Antibody substitutions against an archaeal gamma-glutamylcyclotransferase

The surface this antibody covers is a patch of aromatic and aliphatic side chains, largely on helices, bordered by acidic residues. It belongs to gamma-glutamylcyclotransferase from a Thermoprotei archaeon, and the binder is an Fv with heavy and light variable domains. All structures here are models, and every effect on binding is predicted from them rather than measured.

Target sequence: MMELLFVYGSLKRGCSGHRVLLEARAKFICNARTTEKFDVEVLGGYPAAVPSSCGVQLEGELYEVEDLSIVDYYEDVPELYERVMVEVVCRDGRRFRAWMYVAKRT

Starting design: VH: EVQLVESGGGVVQPGGSLRLSCVASGFTSNDLGTNWVRQAPGKGLEWVAFVKVFRNRKYYAESVRGRFTISRDDSKNTVFLQMDSLRPEDTAIYYCAKLIYSRVNSRNVFFIDHWGQGTLVTVSS VL: QSALTQPASVSGSPGQSITISCTGTTSGDIGSKSISWYQQHPGKAPKAIIFDNSERLSGISNRFSGSKFGNTASLTISGLQAEDEADYYCAALGPSKKTLFGGGTKVTVL

The two are predicted to dock like this:
Amino acid sequence: MMELLFVYGSLKRGCSGHRVLLEARAKFICNARTTEKFDVEVLGGYPAAVPSSCGVQLEGELYEVEDLSIVDYYEDVPELYERVMVEVVCRDGRRFRAWMYVAKRT
Amino acid sequence: EVQLVESGGGVVQPGGSLRLSCVASGFTSNDLGTNWVRQAPGKGLEWVAFVKVFRNRKYYAESVRGRFTISRDDSKNTVFLQMDSLRPEDTAIYYCAKLIYSRVNSRNVFFIDHWGQGTLVTVSS
Amino acid sequence: QSALTQPASVSGSPGQSITISCTGTTSGDIGSKSISWYQQHPGKAPKAIIFDNSERLSGISNRFSGSKFGNTASLTISGLQAEDEADYYCAALGPSKKTLFGGGTKVTVL
């Protein structure tokens, strides 16, 4: 089953974790932004989104991924991050519901 | 083929310290991290510690937490286990072994493979 | 307490089939988990023989088969041979990236 994944941090092209998406055989769809607002904190030395009405819509990249288990592993789910479903908008206006990694709430 | 070679074992008194090394040779794209697993004489396998290949996250068995430190030097393909405040019950053969994945249909399945030969640690007065 | 329970020993004669069980305890449920099996000859490191309950590693004889039903995994060795005399461990990846090992089963070929 194919899943949609929005990435905003180290998994982006040119960033330290992007190799994980290559190993997951992810297919790039578009540059996108979230419709919901987030703050970005530092968690374990990496950016981590937290829902926040005072935050910003996050810019990032949308991918199609066959199996998220390797990405979950990279994001240290469930210890550091969790996956949540969010709405994203491609720069061309297309709207998608996609998974996004956010800081684990305590 | 990946080969792992442990070194650094020996005889030490209670309260002493040892540093184990696990040197990997060969390459595997499915490497997820390195475990230390120990086996006391005549006993079964006991997981000790794990360091991920990504994010350098570290995990420990409760029996060693606060006394053992796992670390990684990617430039040398080496994982270390620093063992402090050693106790007689730490006496064991220490193996390093990789956590890897294999694809089964559309799933990735995680398991331990590629074991080293082991290095003996003896803690006695 | 081990999270996975195995019999301490199993024996059989050459040519027979034997089965080793691996059952989750209250501290370890395996119903939803991928089980791997390891063979360890005396004085040697463990070697993976089965992963994902039933998948054989490359080079492993089809005399070795694995299965899982409910909270119990099984390793079956058919056509038992002298070289199968070894210790066998089941394992699963547990929470916090901890690997859970069974207590081990000594297989004796009579």

Numbering runs sequentially along each chain. Antibody residues are marked heavy or light, and all others belong to the target. At the start, heavy L32, heavy F54 and heavy F110 gather around target Y73, while basic side chains pair with target E66, E75, D76 and E79. Each trial modifies the parent, the best design so far, and is compared with it.

1. What do light S96→R and light K97→A do together in CDR-L3? Prediction: The pair is expected to help. Light S96 uses its backbone to hydrogen-bond to target E79, whereas arginine lies against that glutamate and forms a salt bridge. Alanine gives up light K97's contact with Y73, its salt bridges to D76 and E79, and its hydrogen bond to the V77 backbone. The positive charge may be better placed at its new position, but neither substitution can be credited alone. Both enter the parent.

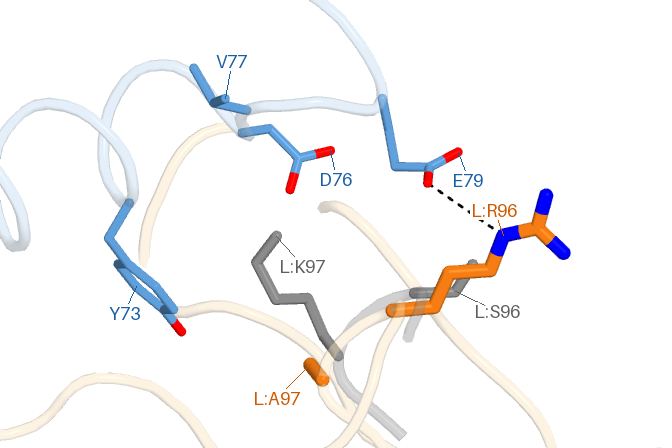
Light S96→R and light K97→A beside target Y73, D76, V77 and E79, with old side chains gray, new ones orange and target residues blue. Only one of the repeated predictions is pictured each time, with dashes for its possible hydrogen bonds; the text follows the consensus of the predictions, so the two can differ.

2. How does heavy Y101→I in CDR-H3 fare? Prediction: It ranks worse, and the parent stays. Isoleucine still touches target I70 but cannot make the tyrosine's hydrogen bond to E23. The position seems to reward a side chain that offers both a nonpolar face and a polar tip.

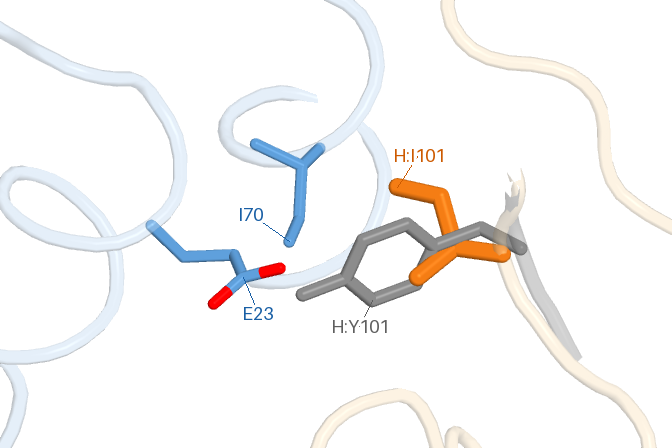
Heavy Y101→I with target E23 and I70.

3. What follows from heavy R55→Y in CDR-H2? Prediction: The effect is strongly negative. In the parent, arginine lies against target Y46, Y74, E75 and Y81, hydrogen-bonds to the Y74 backbone and forms a salt bridge with E75. The variant cannot be placed reliably on the target, so its contacts are unknown. A rigid, neutral ring probably cannot replace a flexible cation among these aromatic and acidic groups. Arginine stays.

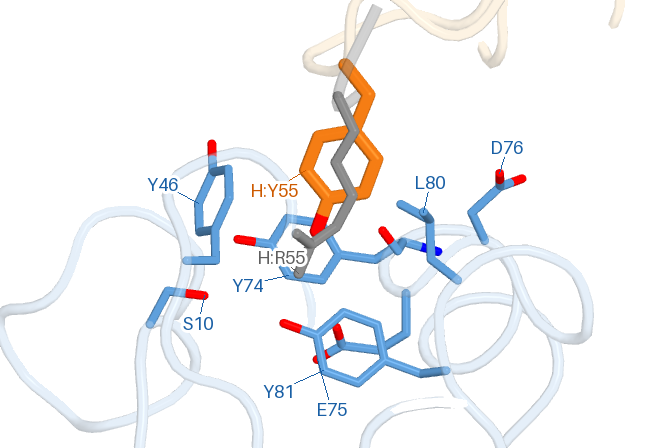
Heavy R55→Y, laid onto the parent's pose, with target Y46, Y74, E75 and Y81.

4. What happens when heavy L99→G and heavy F110→P are combined in CDR-H3? Prediction: The variant ranks far worse and is dropped. Heavy L99 only grazes target Y73, while heavy F110 covers S69, I70 and Y73. Neither replacement keeps a lasting contact. Other loop residues gain contacts with E23, but the hydrogen bond from the heavy L32 backbone to Y73 and the salt bridge from heavy R103 to E66 are among the losses. Glycine and proline may reshape the loop as well as remove nonpolar surface, though this trial cannot separate their effects.

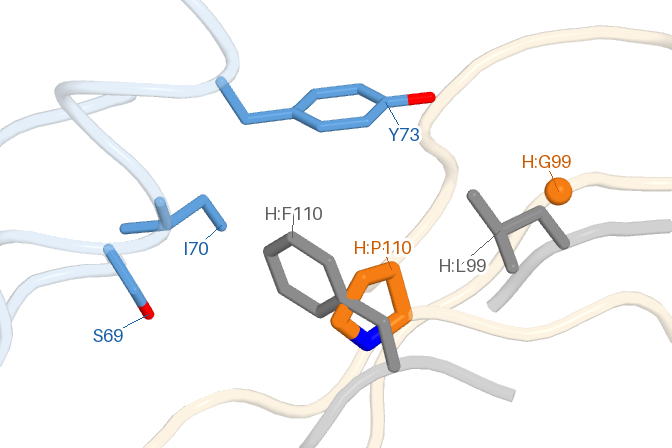
Heavy L99→G and heavy F110→P with target S69, I70 and Y73.

5. How does the design respond to heavy R57→D in CDR-H2? Prediction: The substitution is expected to hurt badly. Arginine rests against target D76 and L80 and forms a salt bridge with D76. Modelling yields no dependable arrangement for the variant, but repulsion between aspartate and this acidic loop is a plausible cause. The parent is unchanged.

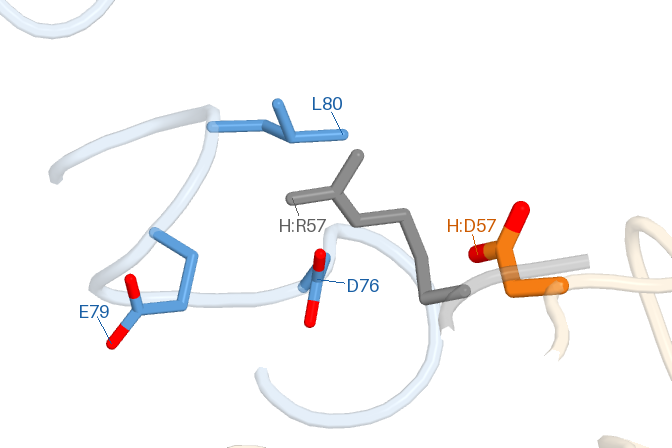
Heavy R57→D with target D76, E79 and L80.

6. What about heavy R57→F at the same position? Prediction: It is damaging, and arginine is retained. Phenylalanine preserves contact with target D76 and L80 but loses the salt bridge. Nearby, heavy R55 no longer lies against E75, nor heavy Y59 against E79. Together with trial 5, this suggests that removing the positive charge is costly and reversing it is costlier.

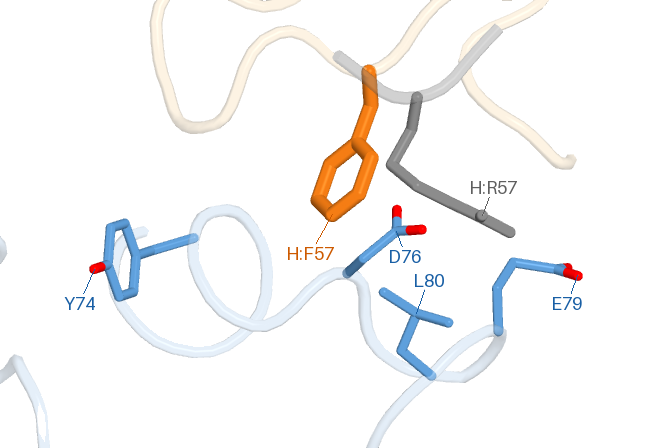
Heavy R57→F with target Y74, D76, E79 and L80.

7. Where does heavy F110→I in CDR-H3 rank? Prediction: It falls far below the parent and is set aside. The phenylalanine ring spans target S69, I70 and Y73, whereas the isoleucine complex is too uncertain to interpret. Hydrophobicity alone appears insufficient, perhaps because a smaller, branched side chain cannot cover this helix as a flat ring does.

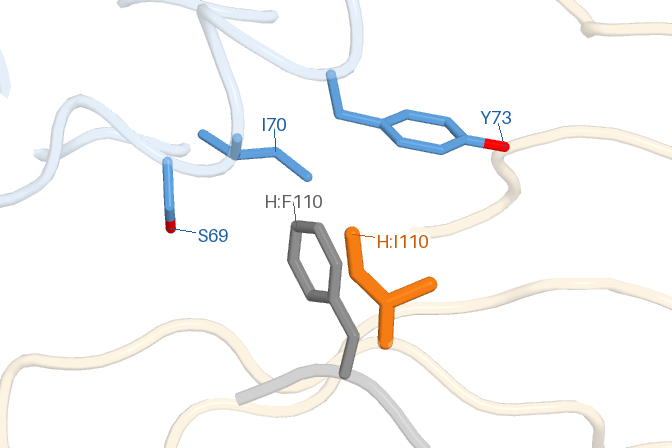
Heavy F110→I with target S69, I70 and Y73.

8. What is the effect of heavy V53→A in CDR-H2? Prediction: The effect is negative, so valine stays. Valine only brushes target Y73, and alanine makes no persistent contact, which explains little. Packing of heavy R55 against E75 and of heavy Y59 against E79 also disappears, so valine may help hold the loop in shape.

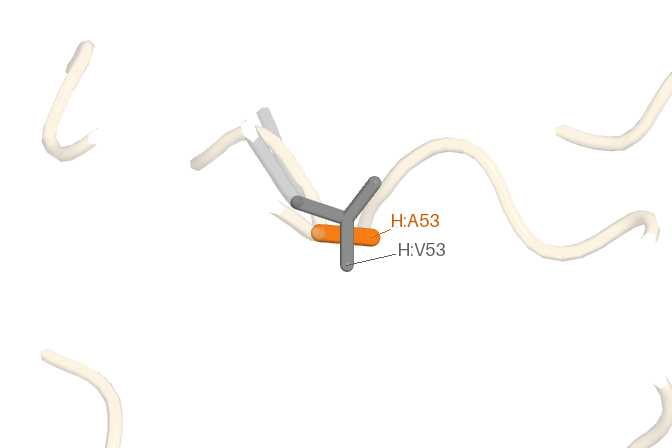
Heavy V53→A, with no target residue near enough to be drawn.

9. Does heavy L99→E in CDR-H3 help or hurt? Prediction: It is expected to hurt and is not kept. Leucine's marginal touch on target Y73 is lost, and glutamate finds no regular partner. So small a change in contacts does not account for the result, although a charge may be unwelcome at the base of this loop.

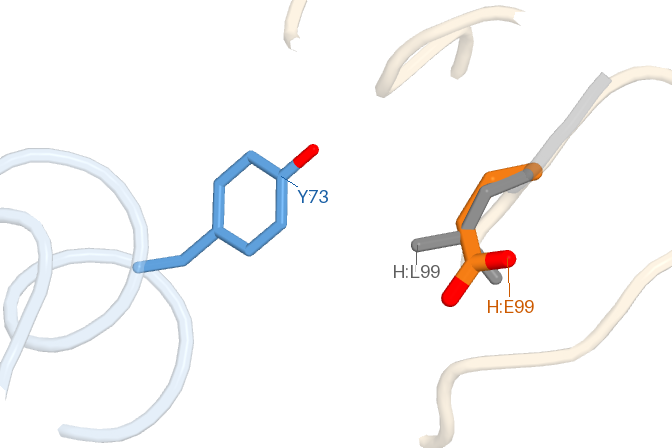
Heavy L99→E with target Y73.

10. What comes of pairing heavy R103→K in CDR-H3 with light R96→I in CDR-L3? Prediction: The pair ranks worse, and neither is carried forward. Lysine keeps the salt bridge to target E66 and remains near the like charge of R25, but no longer lies against that residue. Isoleucine touches E79 without the arginine's salt bridge, and heavy F110 loses contact with S69. The missing charge pair is a plausible cost, but either substitution could be responsible.

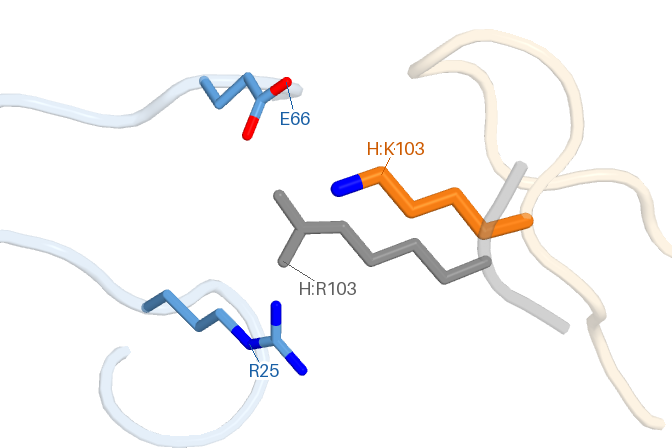
Heavy R103→K with target R25 and E66.

11. How does heavy L99→D in CDR-H3 compare with the parent? Prediction: It is damaging, and leucine remains. Aspartate, like leucine, only skims target Y73, while the salt bridge from heavy R103 to E66 disappears. Both acids rank worse here, which suggests that the loop prefers a nonpolar residue or that added negative charge suits this acidic surface poorly.

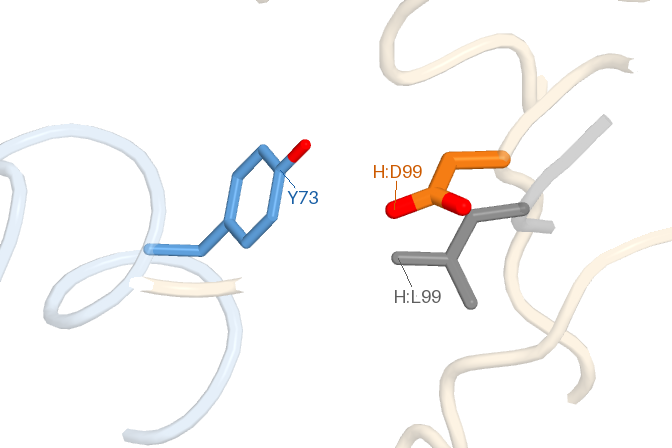
Heavy L99→D with target Y73.

12. What does heavy F54→L do in CDR-H2? Prediction: It has a large negative effect and is discarded. Phenylalanine reaches target V20, Y73 and Y74, whereas leucine reaches only Y74. Heavy Y59 also loses contact with E79, and heavy F110 with S69. The broad ring seems necessary to bridge nonpolar groups on separate helical segments.

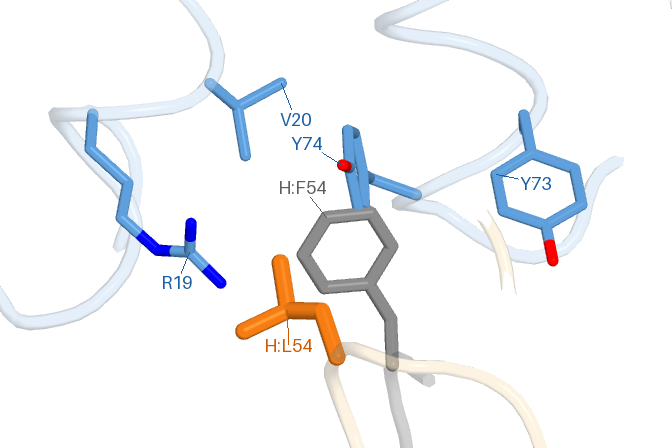
Heavy F54→L with target R19, V20, Y73 and Y74.

13. How does heavy N108→L in CDR-H3 turn out? Prediction: It is advantageous and becomes part of the parent. The backbone hydrogen bond to target D67 survives, and leucine adds contact with I70. Heavy L99 settles against Y73 and heavy Y101 against E23, while heavy R103 trades its E66 salt bridge for a hydrogen bond to the E23 backbone. The likely benefit is fuller coverage of nonpolar I70, gained without sacrificing a bond made by the main chain.

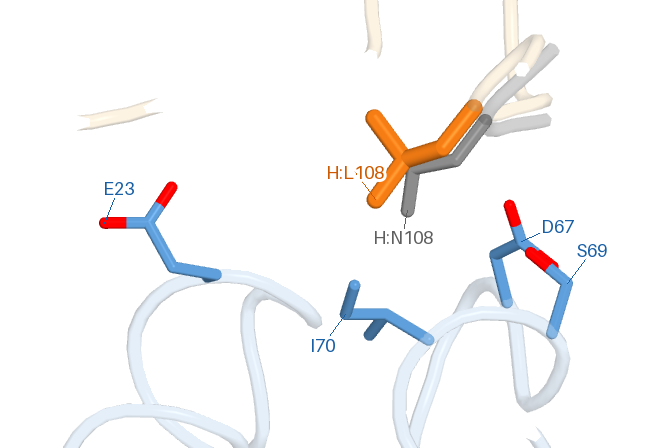
Heavy N108→L with target E23, D67, S69 and I70.

14. What results from heavy F50→I in CDR-H2? Prediction: The design ranks better and replaces the parent. Both side chains make only glancing contact with target Y73, so the contacts do not explain the gain. Isoleucine may simply fit better within the antibody.

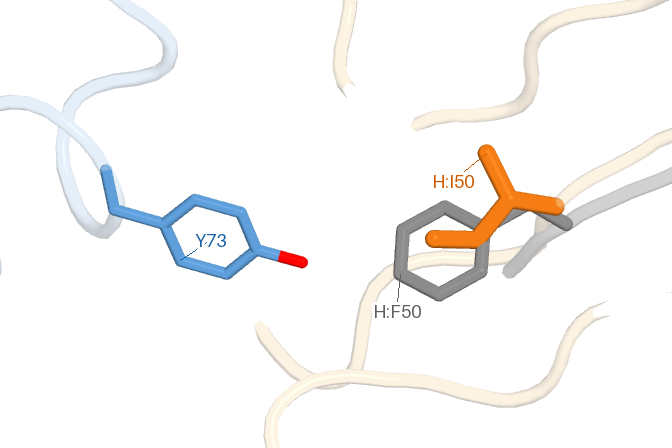
Heavy F50→I with target Y73.

15. What happens with heavy L32→F in CDR-H1 plus heavy Y59→D in CDR-H2? Prediction: The combination is expected to hurt greatly and is not adopted. Phenylalanine keeps leucine's contact with target Y73 and adds I70, but loses the backbone hydrogen bond to Y73. Aspartate forfeits the tyrosine's hydrogen bond to D76 and its packing against D76 and E79. Despite new contacts elsewhere with D67 and Y73, heavy K52 and heavy F54 no longer lie against Y73, and heavy R55 loses its packing against Y81. Crowding and charge repulsion could both contribute.

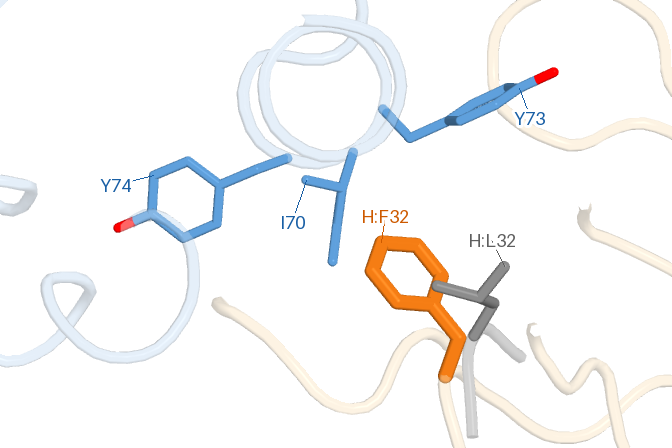
Heavy L32→F with target I70, Y73 and Y74.

16. How does heavy L32→Y fare on its own? Prediction: It ranks far worse, leaving the parent in place. Tyrosine keeps the backbone hydrogen bond and contact with target Y73 and also reaches I70. However, heavy F54 loses Y73 and heavy F110 loses S69. Both variants with a ring here separate heavy F54 from Y73, suggesting that the extra bulk displaces more valuable contacts.

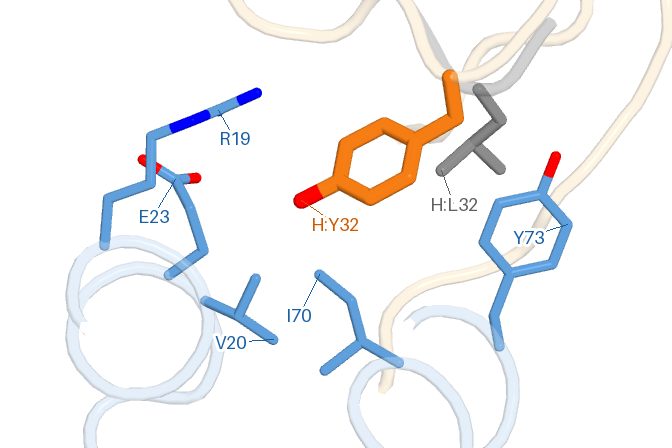
Heavy L32→Y with target R19, V20, E23, I70 and Y73.

The best design overall comes from trial 14 and carries light S96→R, light K97→A, heavy N108→L and heavy F50→I. It ranks far better than the starting design, and its interface is modelled with confidence.

Final design: VH: EVQLVESGGGVVQPGGSLRLSCVASGFTSNDLGTNWVRQAPGKGLEWVAIVKVFRNRKYYAESVRGRFTISRDDSKNTVFLQMDSLRPEDTAIYYCAKLIYSRVNSRLVFFIDHWGQGTLVTVSS VL: QSALTQPASVSGSPGQSITISCTGTTSGDIGSKSISWYQQHPGKAPKAIIFDNSERLSGISNRFSGSKFGNTASLTISGLQAEDEADYYCAALGPRAKTLFGGGTKVTVL

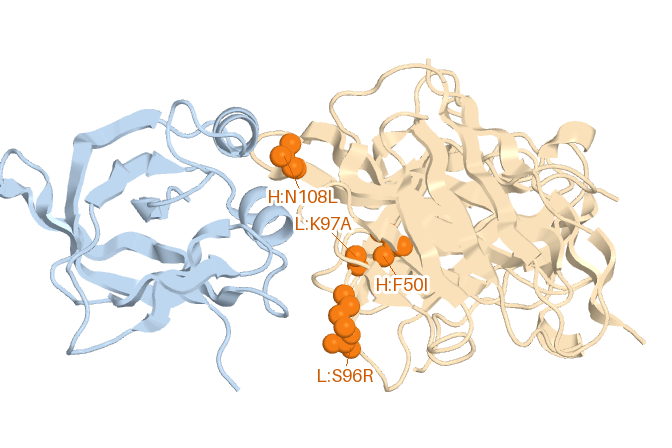
The whole final complex, with the target pale blue, the binder pale orange and the side chains that differ from the start as orange spheres.

The predictions favor a closely fitted nonpolar center over target I70, Y73 and Y74. That means phenylalanine rings at heavy F54 and heavy F110, with leucines at heavy L32 and heavy L108, whose backbones also make hydrogen bonds. Heavy I50, heavy V53 and heavy L99 are preferred to the alternatives tried despite limited target contact, possibly as internal support.

Around that center, the predictions favor cations and hydrogen-bond donors facing the target's acids. Heavy R55 pairs with E75 and heavy R57 with D76, while heavy Y101 hydrogen-bonds to E23. Light R96 at E79 and heavy Y59 at D76 fit this pattern but are tested only in paired substitutions, and heavy K52 at D76 is untested. The changes to avoid are removing these polar partners, adding acids at heavy positions 57 or 99, replacing the central rings with aliphatic side chains, and putting a ring at heavy position 32.